The binder covers a face of a bacterial DUF559 domain-containing protein where two helices flank an exposed β-strand. It is a nanobody, numbered sequentially along its chain rather than by an antibody scheme.

Target: MTDRIFNKNKTKEKRRSLRQKETEAEKITWNRLRGRKFMELKFRRQYSIGEYIVDFYCPELNLVVEIDGLIHFRKENREYDKVRTEFINSLGIKVVRFRNKEVLEDIDTVLAKLKDYISDKR

Starting nanobody: QVQLVESGGGSVQAGGSLRLSCVASGDISSVVAMGWFRQAPGKEREGVAALLTDDGRTYYADSVKGRFTVSLDNAKNTVYLQMNSLKPEDTALYYCAAVVRRPWNSVVLEYEPYWGQGTQVTVSA

At the start, CDR3 pairs with the strand at target V95 and R97 and rests against the helix carrying target K113 and Y117. CDR2 and some framework residues cover the other helix, from target E79 to S90. Every structure and effect on binding here is a computational prediction, not a measurement. Each variant mutates the parent, meaning the best nanobody so far.

## Variant 1: CDR3

L109→Y + P113→M is predicted to improve binding. Y109 keeps the backbone hydrogen bond to target R97, while M113 reaches target E86 and S90 as well as N89, which proline already touched. The broader packing may explain the gain, though neither mutation is tested alone. Both carry forward.

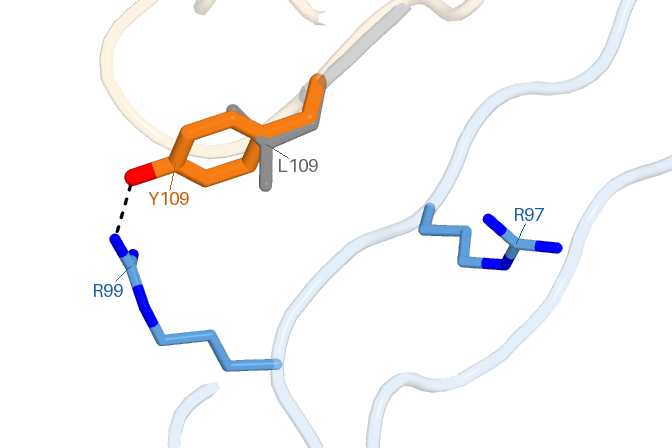
L109→Y beside target R97 and R99, with the old side chain gray, the new one orange and target residues blue. In every panel, a dashed line is a polar contact in that particular model; only those that persist from model to model count as bonds in the text.

## Variant 2: position 105

With N105→S, the nanobody is far less likely to bind, by the model. N105 lies against target K113 and hydrogen-bonds to its backbone. Serine may be too short to do this, but the variant has no reliable bound structure to check.

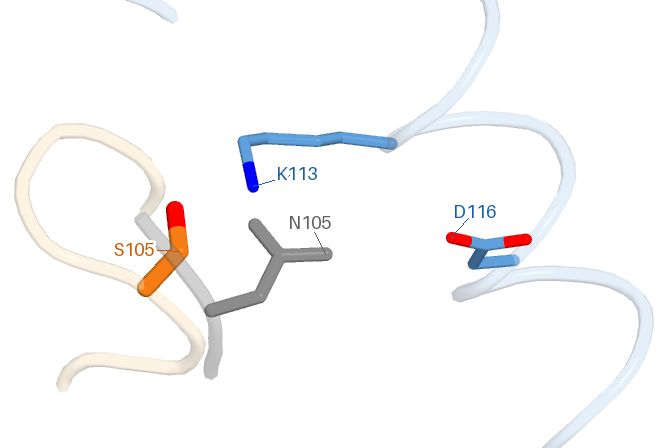
N105→S near target K113 and D116.

## Variant 3: CDR2 and CDR3

A50→Y + D54→Q + V107→Q underperforms badly in silico. The parent's A50 only grazes the target, D54 forms a salt bridge with target K82, and V107 nestles among target F98, V110 and K113. No convincing complex emerges. Added bulk, lost charge or polarity in a greasy patch could each be responsible.

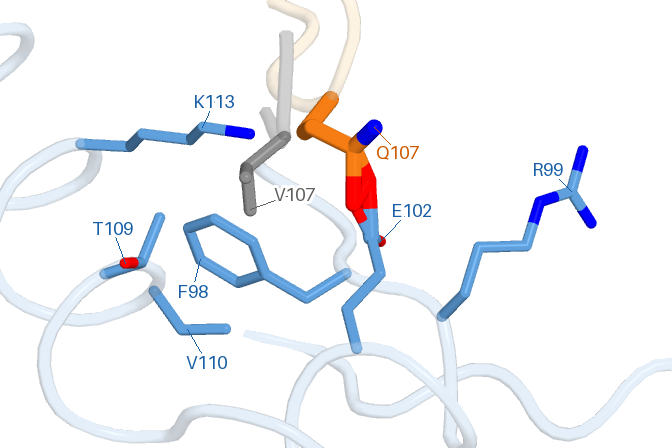
V107→Q among target F98, V110 and K113.

## Variant 4: position 110

E110→W is predicted to destabilize the complex severely. The glutamate hydrogen-bonds to target Y117 and pairs with target K121. Tryptophan is bulky and cannot make that salt bridge, which may be why the model cannot place this variant with certainty.

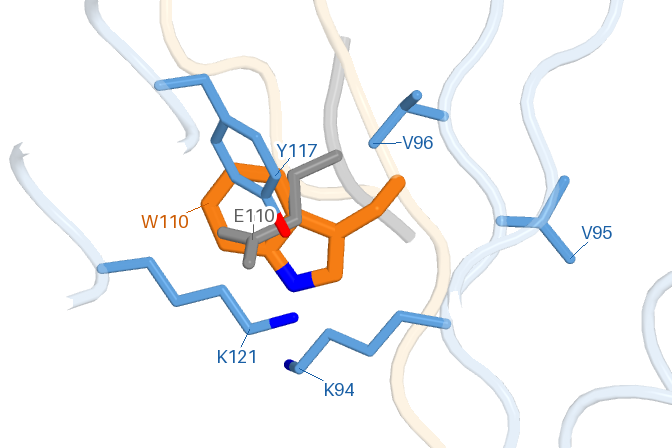
E110→W near target K94, V96, Y117 and K121.

## Variant 5: CDR1 and CDR3

The modelled interface deteriorates with M34→F + V99→K. Position 34 stays marginal, while K99 turns valine's packing against target E86 into a salt bridge and touches target F87. The nanobody shifts, however: its Y111 and W115 gain contacts, but F37 leaves target E86 and S90, and L52 leaves target K82. The new interactions apparently do not repay the lost packing.

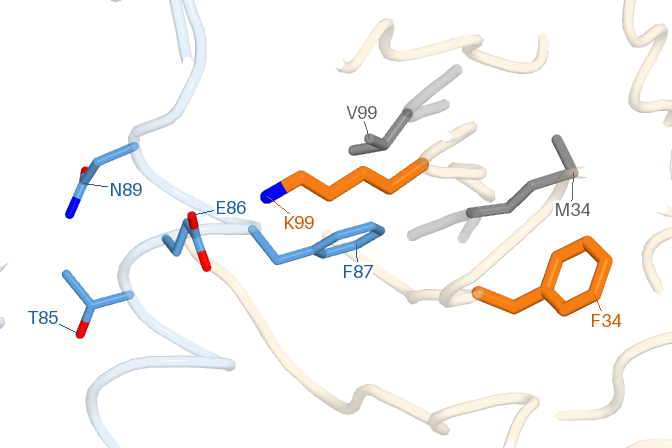
V99→K and M34→F near target E86 and F87.

## Variant 6: position 106

S106→N is predicted to impair binding sharply. Serine only brushes target K113, yet asparagine leaves the docking unresolved. The contacts do not explain this; perhaps the loop needs a small residue here.

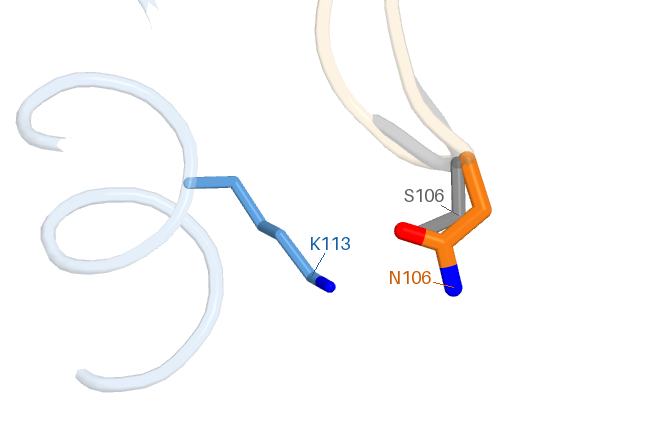
S106→N beside target K113.

## Variant 7: CDR2 and CDR3

By the model, D54→F + Y111→K + E112→Y is much less likely to bind, and its placement is uncertain. It removes the acids that pair with target K82 and K94, along with the ring lying across target T85, V95 and R97. Lysine could in principle keep Y111's backbone pairing with target V95, but would probably pack less well. The mutations' effects cannot be separated.

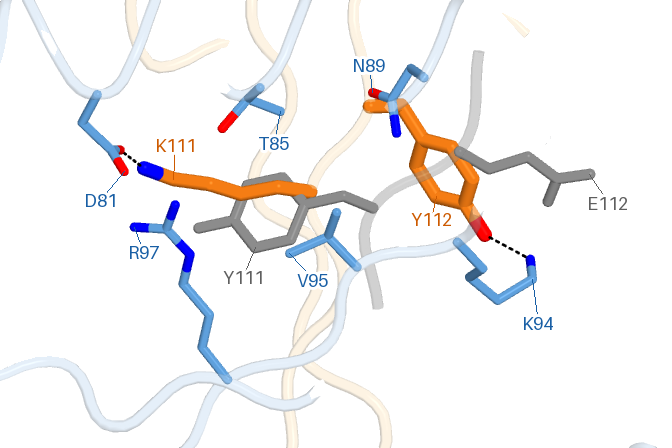
Y111→K and E112→Y near target T85, K94, V95 and R97.

## Variant 8: CDR3

A large predicted loss of complex stability follows N105→L + V107→L + V108→F. Leucine cannot reproduce N105's hydrogen bond to target K113. The two valines sit between the target's strand and helix, where larger side chains may not fit, although no trustworthy structure is available to confirm crowding.

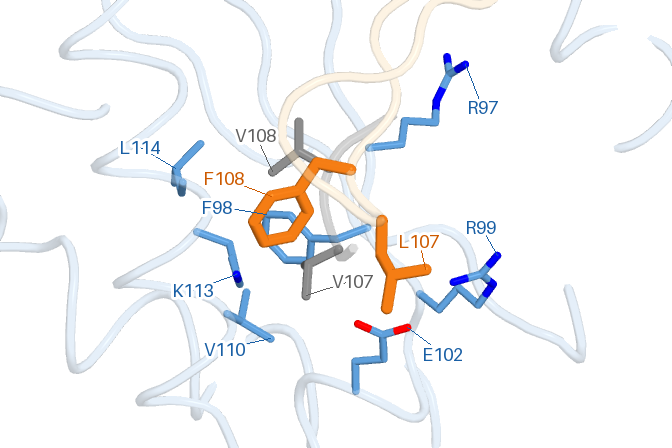
V107→L and V108→F, overlaid on the parent's pose, near target F98, V110, K113 and L114.

## Variant 9: position 105

N105→Q greatly underperforms the parent in silico, with no well-defined binding mode. Glutamine keeps the amide that bonds to the backbone of target K113 but carries it one carbon farther out. Together with the serine result, this suggests that asparagine's exact reach matters.

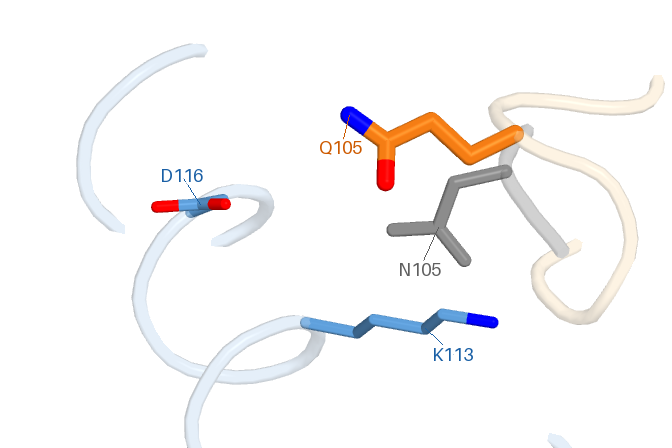
N105→Q near target K113 and D116.

## Variant 10: position 55

D55→S is predicted to stabilize the complex. The aspartate has no lasting contact in the parent, and in the starting design it sits near the like-charged target E79. Serine hydrogen-bonds to that glutamate, plausibly replacing repulsion with attraction. This becomes the parent.

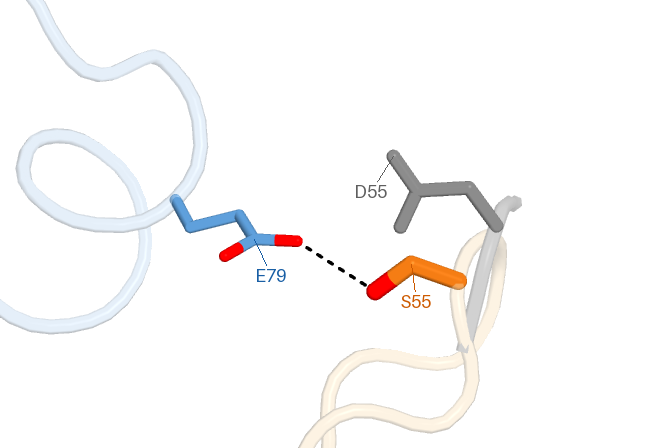
D55→S beside target E79.

## Variant 11: all three CDRs

M34→H + Y59→L + W104→E strongly impairs predicted binding, leaving no dependable complex. In the parent, M34 is peripheral, Y59 touches target V83, and W104 covers target D116, Y117 and D120. Replacing that large ring with an acid beside two aspartates is a likely culprit, though it is not isolated.

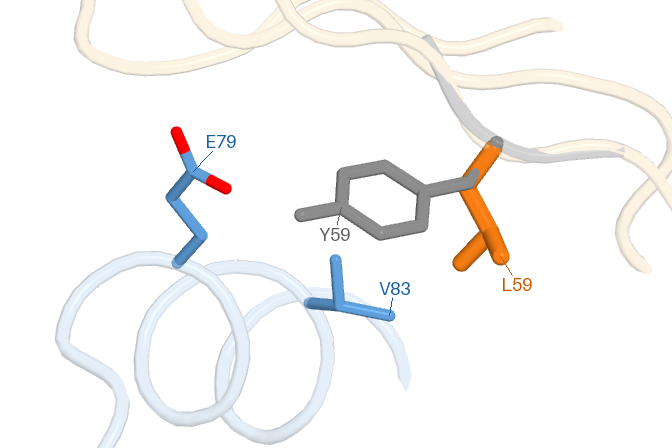
Y59→L, overlaid on the parent's pose, near target E79 and V83.

## Variant 12: CDR2 and CDR3

The modelled interface improves with R57→N + Y59→R + E112→L. N57 trades a salt bridge with target E79 for a hydrogen bond. R59 keeps the contact with target V83 and adds a salt bridge to target E86. L112's backbone hydrogen-bonds to target N89, which the glutamate hardly reached.

Together these seem to outweigh two side effects: binder F37 loses target E86, and binder R102 approaches the like-charged target K121. All three mutations are kept.

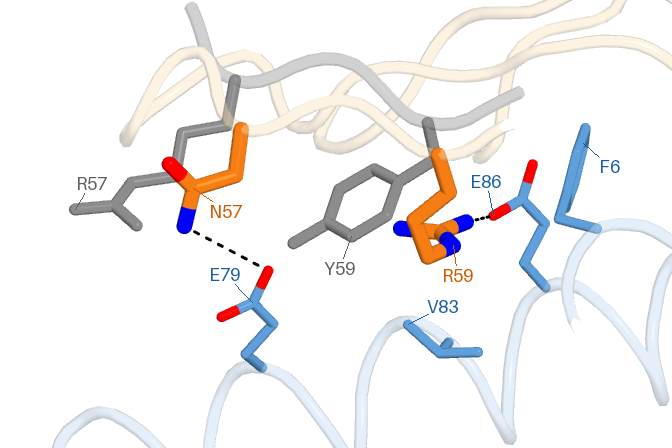
Y59→R and R57→N near target E79, V83 and E86.

## Variant 13: CDR2 and CDR3

A50→H + D54→G + E110→D is predicted to destabilize the complex substantially. H50 gains a hydrogen bond to target E86, but G54 loses the salt bridge to target K82. The shorter D110 holds target Y117 yet loses target K121, and contacts at binder R59 and Y111 also change. The missing charge pairs are a plausible cause.

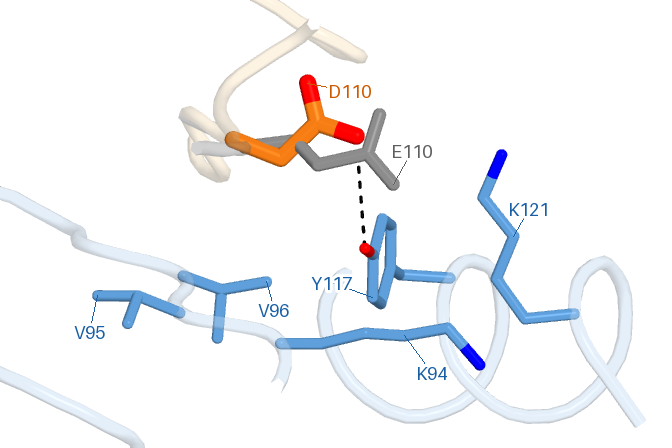
E110→D near target K94, Y117 and K121.

## Variant 14: position 32

V32→T outperforms the parent in silico and replaces it. Neither valine nor the similarly shaped, more polar threonine touches the target consistently, so the contacts offer no explanation.

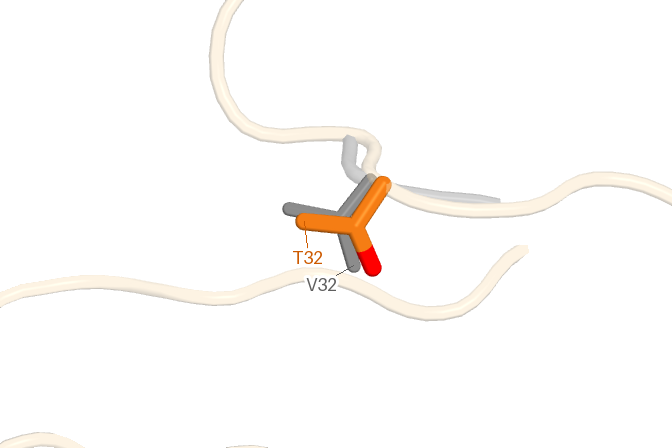
V32→T, with no target residue close enough to draw.

## Variant 15: CDR3

W104→A + V107→E makes binding far less likely, by the model, which finds no secure docking. Alanine removes the ring over target Y117, while glutamate brings charge to the hydrophobic patch at target F98 and V110. Either could undermine CDR3's hold.

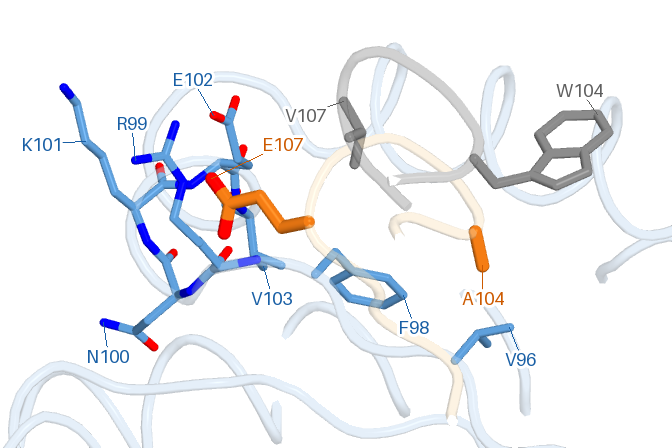
V107→E and W104→A, overlaid on the parent's pose, with target V96, F98 and E102.

## Variant 16: position 54

D54→K is predicted to impair binding, so the parent stays. The salt bridge with target K82 disappears and lysine finds no stable partner. This single mutation supports the idea that negative charge is useful here.

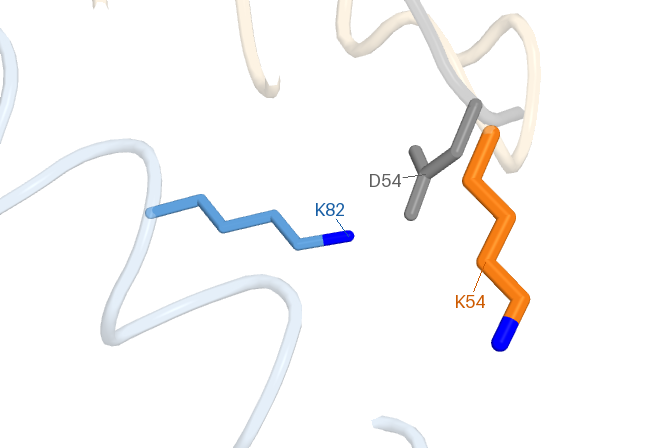
D54→K beside target K82.

## What the predictions favor

The best design is variant 14, carrying V32→T + D55→S + R57→N + Y59→R + L109→Y + E112→L + P113→M. By the model, it is far more likely to bind than the start, and its interface is predicted with confidence.

Final nanobody: QVQLVESGGGSVQAGGSLRLSCVASGDISSVTAMGWFRQAPGKEREGVAALLTDSGNTRYADSVKGRFTVSLDNAKNTVYLQMNSLKPEDTALYYCAAVVRRPWNSVVYEYLMYWGQGTQVTVSA

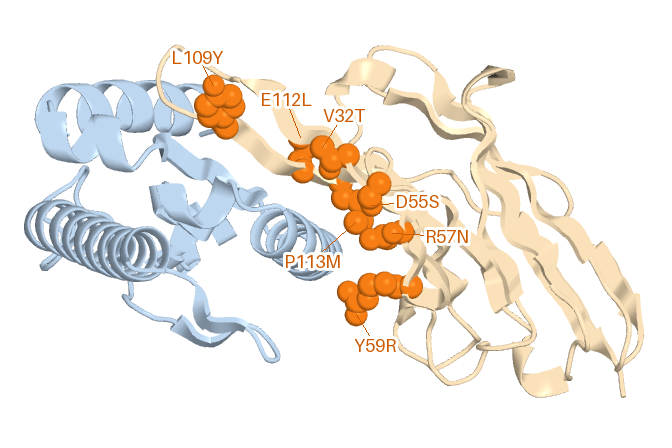
The final complex, with the target pale blue, the binder pale orange and side chains that differ from the start as orange spheres.

The predictions favor a CDR3 whose backbone at 109 and 111 pairs with the target strand, supported by aromatic W104 and Y111 and compact, hydrophobic V107 and V108. Support for those four side chains comes from contacts and combined mutations. Single mutations argue more directly for keeping N105, a small S106, and E110 facing target Y117 and K121.

Along the other helix, the model prefers an acid at 54 for target K82 and neutral hydrogen-bonding residues at 55, and possibly 57, for target E79. M113 spans target E86 to S90, and R59 rests on target V83, though its salt bridge does not persist in the final model. The predictions argue against resizing N105, adding bulk or charge at the CDR3 valines, stripping away the aromatic rings, or giving up the salt bridges to target K82 and K121.